The target was pyrroline-5-carboxylate reductase from Rhizobiaceae.

Target sequence: MVPKLKFRKGQKVVSVIAATDRPTLLGWIGEEVELTQAIPLPFVAEREGVTAIHPPNRAVAAIFAALGTAVECETREEHDLLAVGSALMATYLGILDRTTAWFAEKGLHRDKARAYIAPLFASLAQRAVRDEGTPLEELAREFSTKGGLNEQVLTDFDRGGGHRALTDALESVLLRVRGDDR

Starting minibinder sequence: SNRYLIMVLEEDSTIVAYENKNGEDKIRTFVYSDGILIDEDGDEVELNGASDMKEVAGEILRQVLLQ

Predicted complex (target, then binder):
Amino acid sequence: MVPKLKFRKGQKVVSVIAATDRPTLLGWIGEEVELTQAIPLPFVAEREGVTAIHPPNRAVAAIFAALGTAVECETREEHDLLAVGSALMATYLGILDRTTAWFAEKGLHRDKARAYIAPLFASLAQRAVRDEGTPLEELAREFSTKGGLNEQVLTDFDRGGGHRALTDALESVLLRVRGDDR
Amino acid sequence: SNRYLIMVLEEDSTIVAYENKNGEDKIRTFVYSDGILIDEDGDEVELNGASDMKEVAGEILRQVLLQ
Repeated sequence: MVPKLKFRKGQKVVSVIAATDRPTLLGWIGEEVELTQAIPLPFVAEREGVTAIHPPNRAVAAIFAALGTAVECETREEHDLLAVGSALMATYLGILDRTTAWFAEKGLHRDKARAYIAPLFASLAQRAVRDEGTPLEELAREFSTKGGLNEQVLTDFDRGGGHRALTDALESVLLRVRGDDR
Repeated sequence: SNRYLIMVLEEDSTIVAYENKNGEDKIRTFVYSDGILIDEDGDEVELNGASDMKEVAGEILRQVLLQ
């Protein structure tokens, strides 16, 4: 109930709401406050969350650093793009689900398939974080020997429209995040 | 539907608001004083190792997000 809280000019206010219209938030507040918007992920529960905030704010960044990592966005555009990035969690888990379902169809028990695939993807993610100076396309080539199975799967996935489907989905969400789908 | 959380950073209080489930708001109020965190009902809230105001604000957010 907002009436118990009196907003005052210059007060520090944090909104932890994804894809929130800033004018709508300011209308609720009704005062000229120092508003910071944040996109926390569920992993803040384990204090391992990356959180994008906008505009930059040292006090707010310190709050989210206590929950993992804070990324200060200088522009609304940067923050909106990272909000789109935060929408990929179900897509990633869906790839694992579809892969384990395929294994099950081929006769490999789902639990065993998951016990293999999930750690594989976790190791790749850790490598991508650890090797921050290595372009991701170069890192992908490191696992993709010429004429090998990794190269074949990647090529077939791309030819089947997988990369285009991903970017189309991201573009569609970006329109929604920016409010351009009205 | 969307989930909305608003937190106000005061020297001695933080407010977290939910706006999600069918447009129903839930507003929580927390006061941190003398190493103790008290909610709007006067109940002590576990700090889980938080020991300054930024860590306390983070812990409140973490607990709210777990709900």

Every structure and binding outcome described here was predicted by computation rather than measured.

The first step mutated binder Leu9 to Gln, which was predicted to diminish binding. Leu9, in the first strand, had formed a backbone hydrogen bond with target Lys12 and rested against Lys12 and Ile63. Gln9 touched only Gln11. The binder shifted, and its Leu5 and Met7 lost their backbone bonds to target Val16 and Val14, although Tyr4 picked one up with Val16. A nonpolar side chain here probably helped hold the strand in place.

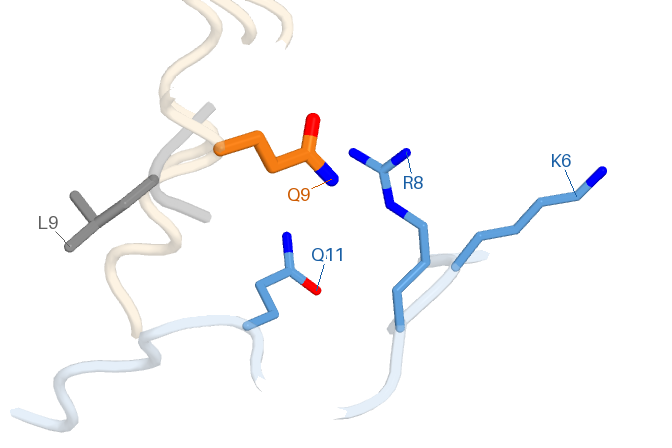
Binder Leu9 to Gln near target Lys6, Arg8 and Gln11, with the old binder overlaid on the new pose, the old side chain gray, the new one orange and target residues blue. Only one of the repeated predictions is pictured each time, with dashes for its possible hydrogen bonds; the text counts only contacts that most of the models share.

Changing Glu59 to Ile in the binder's helix was predicted to diminish binding sharply. Glu59 had formed a salt bridge with target Arg47, which an uncharged side chain cannot do. The mutant could not be placed reliably on the target, so its contacts were unknown.

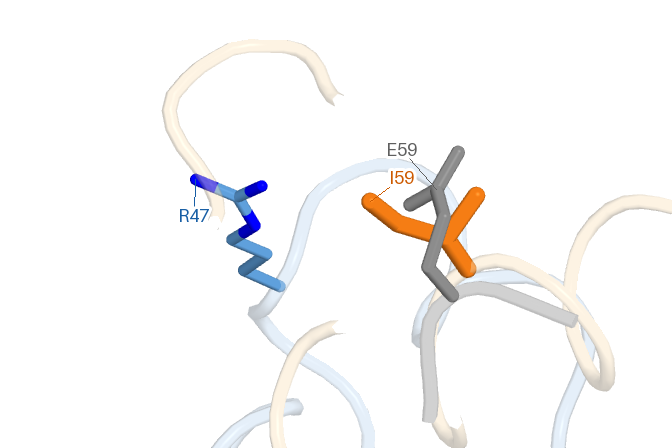
Binder Glu59 to Ile, with target Arg47.

Val8 to Thr, in the binder's first strand, left predicted binding essentially unchanged. Val8 had lain against target Phe7 and Gln11; Thr8 kept both and also reached Val13. Threonine has nearly the same branched shape as valine, which may explain the tolerance. The starting design remained the baseline.

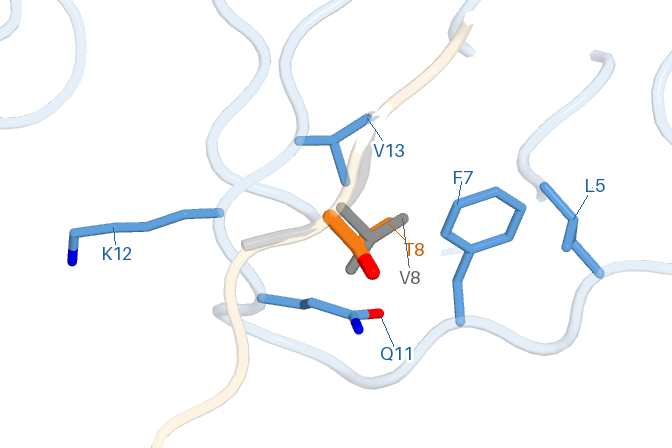
Binder Val8 to Thr among target Leu5, Phe7, Gln11, Lys12 and Val13.

Gly58 to Ala was predicted to boost binding and became the new baseline. This position in the binder's helix faced target Ile63 and Leu67, which glycine only grazed. Alanine's methyl group settled against both, and alanine also favors a helix more than glycine does. These gains apparently outweighed the loss of binder Leu9's packing against target Lys12 and of binder Asn48's hydrogen bond to Arg47.

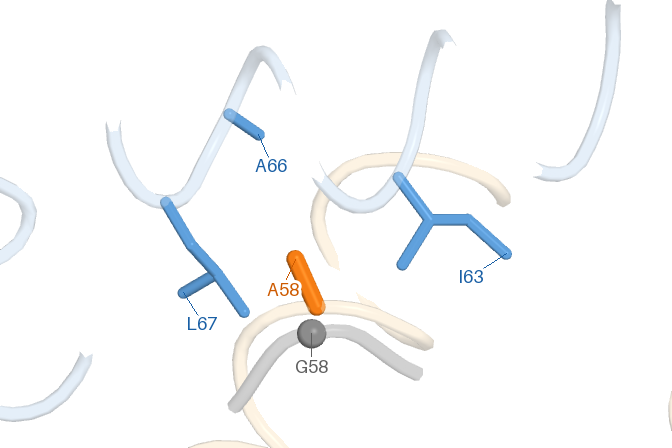
Binder Gly58 to Ala beside target Ile63, Ala66 and Leu67.

The next step combined binder Ile15 to Phe with Arg62 to Glu, and was predicted to diminish binding greatly. Ile15, in the second strand, had scarcely reached target Leu5. Arg62, in the helix, had hydrogen-bonded to the backbone of target Ala45 and leaned on Ala45, Arg47 and Leu67. Glutamate would remove the like-charge pairing with Arg47, but would also give up arginine's reach and hydrogen-bond donors. No dependable pose emerged, and the two mutations could not be judged separately.

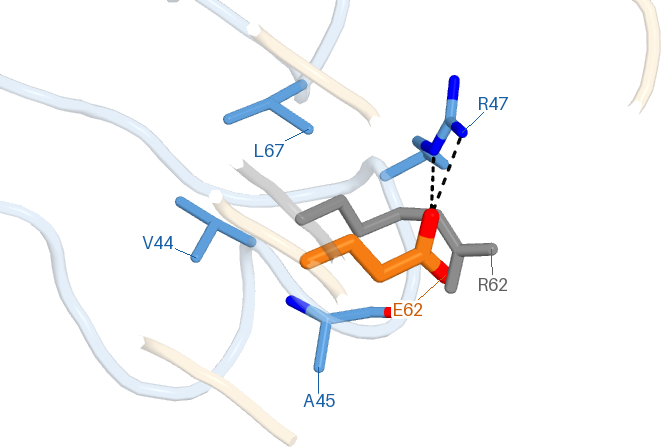
Binder Arg62 to Glu, with target Val44, Ala45, Arg47 and Leu67.

Trimming binder Leu61 to Ala was predicted to diminish binding. Leucine had extended from the helix onto target Phe64 and Leu67, whereas alanine only brushed Leu67. The shorter side chain probably left this hydrophobic patch underfilled.

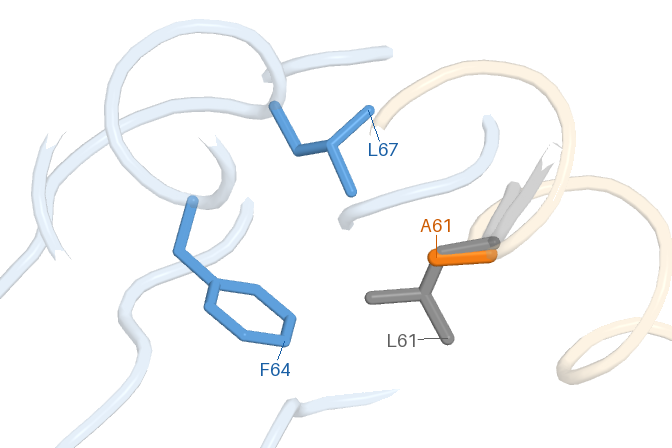
Binder Leu61 to Ala, facing target Phe64 and Leu67.

With Glu59 to Met, predicted binding diminished. Binder Met59 made no lasting contact in place of the salt bridge to target Arg47, and its neighbor Ala58 lost touch with target Ile63. Flexible methionine cost less than branched isoleucine had, but both results suggested that the negative charge mattered.

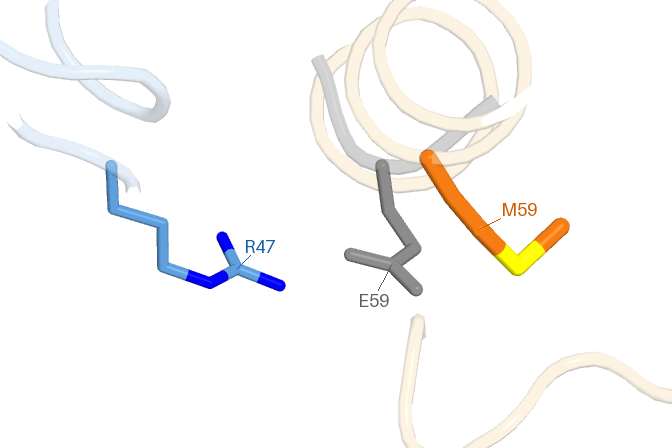
Binder Glu59 to Met, with target Arg47.

Binder Glu46 to Asp and Lys54 to Leu, made together, were predicted to diminish binding. Position 46, in a loop, had no persistent contact with the target in either form. In the helix, Lys54 had rested on target Ala62, while Leu54 rested on Ile63 instead. That exchange did not clearly explain the decline, and neither mutation was tested alone.

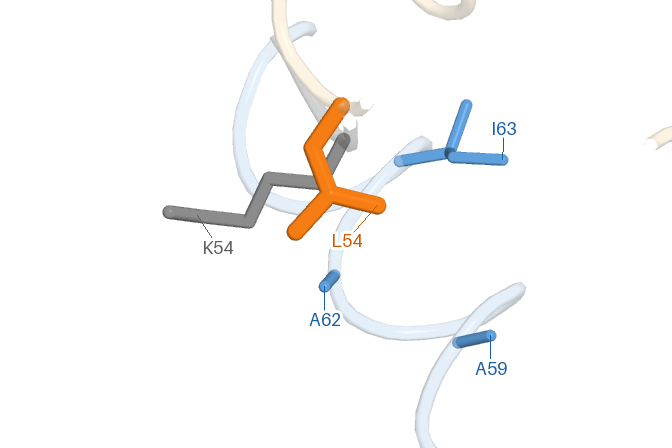
Binder Lys54 to Leu near target Ala59, Ala62 and Ile63.

Pairing binder Ile6 to Arg with Asn48 to Val was predicted to diminish binding severely. Ile6, in the first strand, had touched target Val2, and the loop residue Asn48 had been only marginally in contact with Arg47. The mutant had no trustworthy pose. A charge in the largely nonpolar surroundings of position 6 was a plausible cause, though the loop mutation may have contributed.

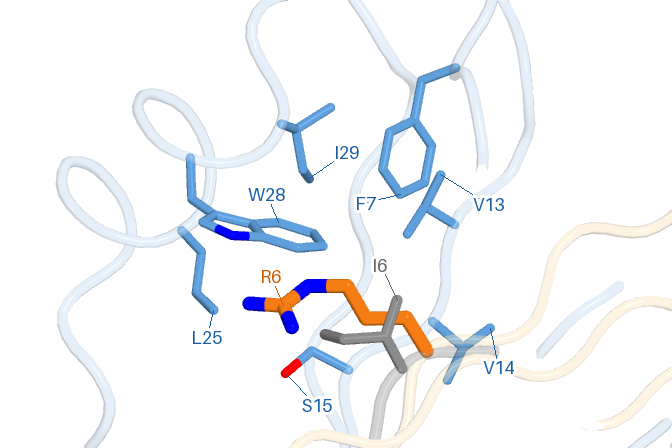
Binder Ile6 to Arg, with target residues including Phe7, Val13, Leu25 and Trp28.

Ala58 to Ser in the binder's helix was predicted to diminish binding by a large margin. Alanine had nestled against target Ile63 and Leu67. Serine kept the Leu67 contact but traded packing against Ile63 for a hydrogen bond to its backbone. That bond probably did not repay the cost of stripping water from a hydroxyl in a hydrophobic site.

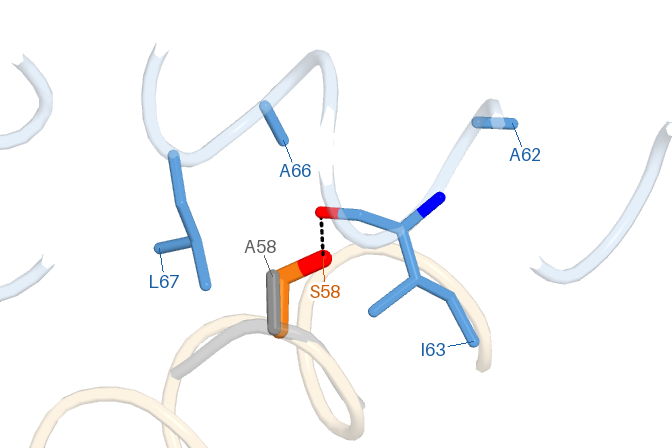
Binder Ala58 to Ser beside target Ala62, Ile63, Ala66 and Leu67.

A step with binder Tyr4 to Phe and Arg62 to Trp was predicted to diminish binding. Position 4, in the first strand, switched from target Val2 to Ile17. Trp62 preserved arginine's hydrogen bond to the Ala45 backbone and its contacts with Ala45, Arg47 and Leu67, without the like charge. The contacts therefore offered no clear reason for the result.

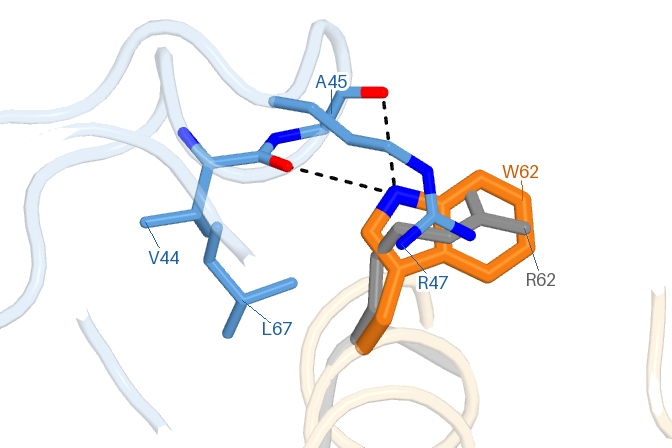
Binder Arg62 to Trp, with target Val44, Ala45, Arg47 and Leu67.

Binder Tyr4 to Lys together with Lys54 to Trp was predicted to boost binding, and both mutations entered the baseline. Where Tyr4 had touched target Val2, Lys4 lay against Val16 and Ile17 and formed a backbone hydrogen bond with Val16. Where Lys54 had touched target Ala62, Trp54 spread across Lys12, Ala59 and Ile63. The pose shifted, bringing binder Arg3 onto target Trp28 and binder Leu5 onto Val13 and Leu25, while binder Leu65 and Leu66 left Pro40 and Ala45. The broad indole ring may have covered the nonpolar surface better, but the gain could be credited only to the pair.

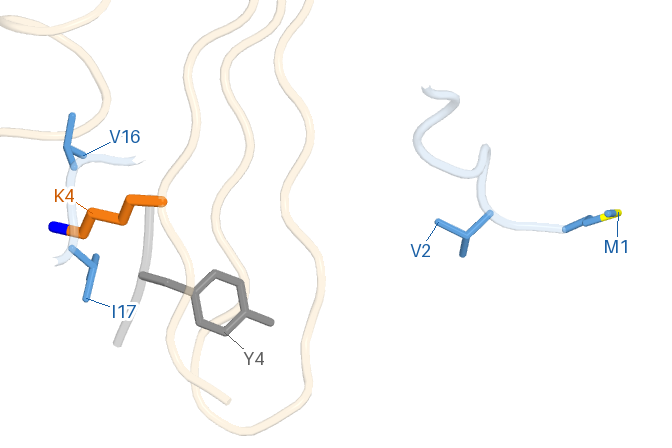
Binder Tyr4 to Lys near target Met1, Val2, Val16 and Ile17.

Two mutations in the binder's helix, Trp54 to Tyr and Ala58 to Val, were predicted to diminish binding strongly. Tyr54 kept target Ala59 and Ile63 but lost Lys12, and Val58 added Ala66 to alanine's partners, Ile63 and Leu67. The binder moved, and backbone pairing with target Val16 passed from Lys4 to Leu5. Valine may have been too bulky or too poor a helix former, or the smaller ring may have covered too little; the step did not distinguish these.

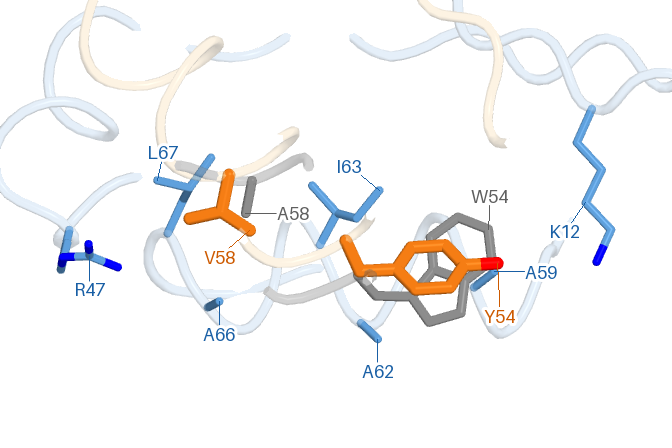
Binder Trp54 to Tyr and Ala58 to Val, with target residues including Lys12, Ala59, Ile63, Ala66 and Leu67.

Binder Val16 to Ile, in the second strand, was predicted to boost binding and was carried into the baseline. Valine had barely reached target Leu5, and isoleucine's extra carbon appeared to close the gap while keeping a branched shape suited to a strand. The pose also shifted: binder Leu5 took over the backbone bond to target Val16 from Lys4, Lys4 moved onto Trp28, and Arg3 moved from Trp28 to Ile17. The previous step had shown the same switch in pairing, so that alone was unlikely to explain the gain.

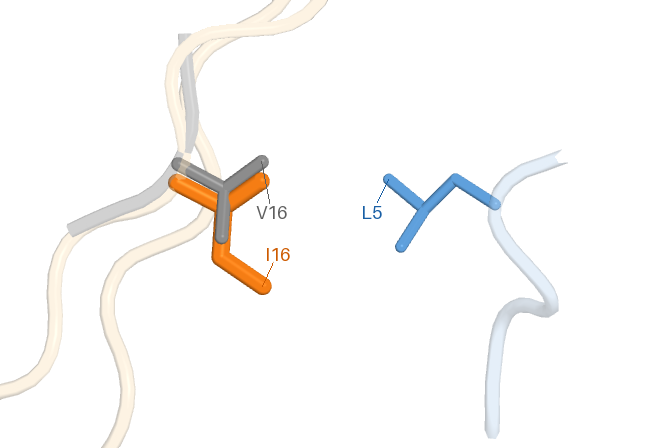
Binder Val16 to Ile, with target Leu5.

Predicted binding diminished when binder Leu61 was changed to Val. The shorter side chain still met target Phe64 and Leu67 but no longer reached Val16, and binder Met7 lost contact with target Ile63. As with alanine, the site seemed to need leucine's length.

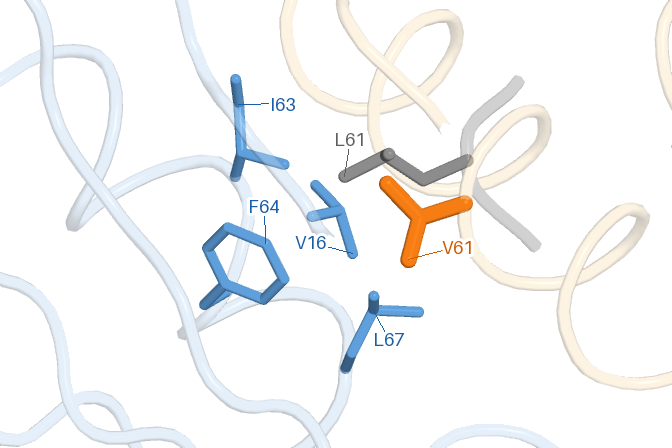
Binder Leu61 to Val among target Val16, Ile63, Phe64 and Leu67.

Met7 to Leu and Glu10 to Gln, both in the binder's first strand, were together predicted to diminish binding markedly. Leu7 kept the backbone hydrogen bond to target Val14 but lost methionine's packing against Val14 and Ile63. Glu10 had formed a salt bridge with target Arg8 and a hydrogen bond with Gln11; neutral Gln10 lost both and merely skimmed Gln11.

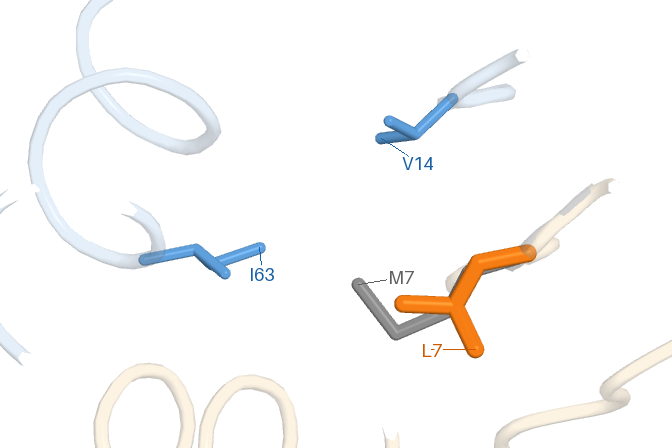
Binder Met7 to Leu, with target Val14 and Ile63.

On its own, binder Met7 to Leu was predicted to diminish binding, though less than the pair had. The backbone bond again survived while the packing against target Val14 and Ile63 disappeared, suggesting that methionine's long, unbranched chain fitted where leucine did not. The comparison implied that Glu10 to Gln had added a cost of its own, probably through the lost salt bridge and hydrogen bond.

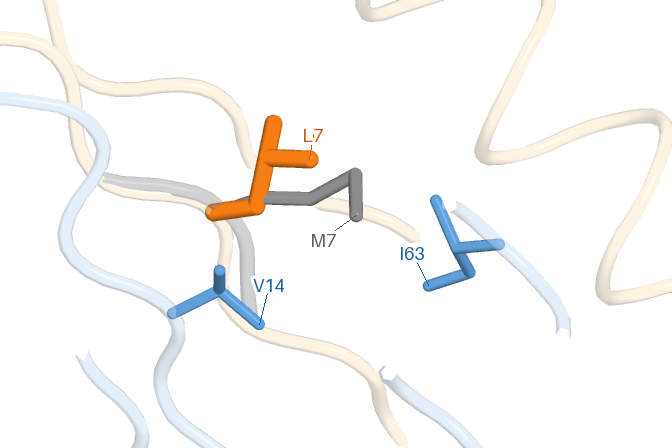
Binder Met7 to Leu as a single mutation, with target Val14 and Ile63.

Val64 to Ile in the binder's helix made no appreciable difference to predicted binding. Neither side chain held a consistent contact with the target, and the gains and losses elsewhere apparently balanced. The baseline kept Val64.

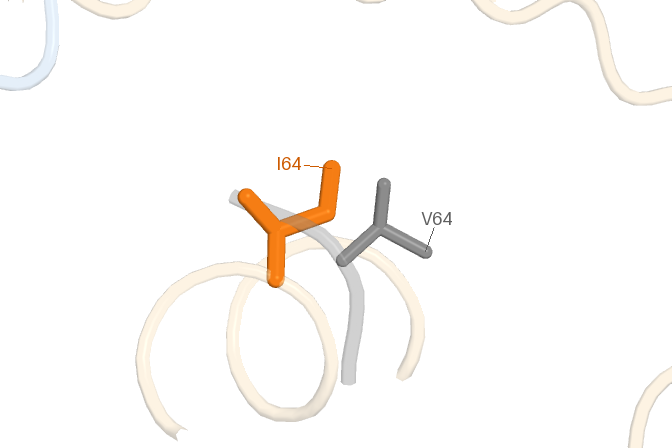
Binder Val64 to Ile, with no target residue close enough to be drawn.

The best design overall carried Tyr4 to Lys, Val16 to Ile, Lys54 to Trp and Gly58 to Ala. It had a confidently modelled interface and was predicted to bind far better than the starting design.

Final sequence: SNRKLIMVLEEDSTIIAYENKNGEDKIRTFVYSDGILIDEDGDEVELNGASDMWEVAAEILRQVLLQ

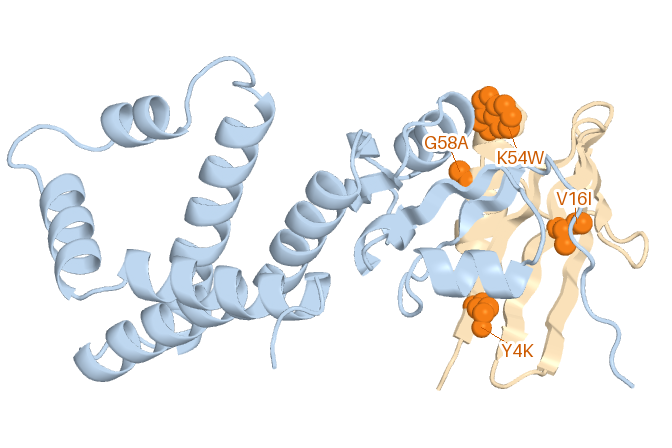
The final complex, with the target pale blue, the binder pale orange and side chains that differ from the start shown as orange spheres.

Overall, the predictions favored a binder whose first strand paired through the backbones of Leu5, Met7 and Leu9 with target Val16, Val14 and Lys12, while its helix covered the hydrophobic patch around target Ile63, Phe64 and Leu67. That patch favored long nonpolar side chains at binder positions 7 and 9 (methionine and leucine), a small nonpolar alanine at 58 and a full-length leucine at 61. Isoleucine at binder position 16 suited target Leu5. Lys4 and Trp54 were favored as a pair, ending up against target Leu25 and Trp28, and Ala59, Ala62 and Ile63, respectively. Around this core, the predictions favored acidic residues at binder positions 10 and 59, opposite target Arg8 and Arg47.

They disfavored neutralizing those acids, placing polar side chains at binder positions 9 or 58, shortening Leu61 and replacing Met7 with leucine. Binder Ile6 and Arg62 also appeared worth keeping, although they were changed only alongside other mutations. Conservative swaps at binder positions 8 and 64 were tolerated but brought no predicted benefit.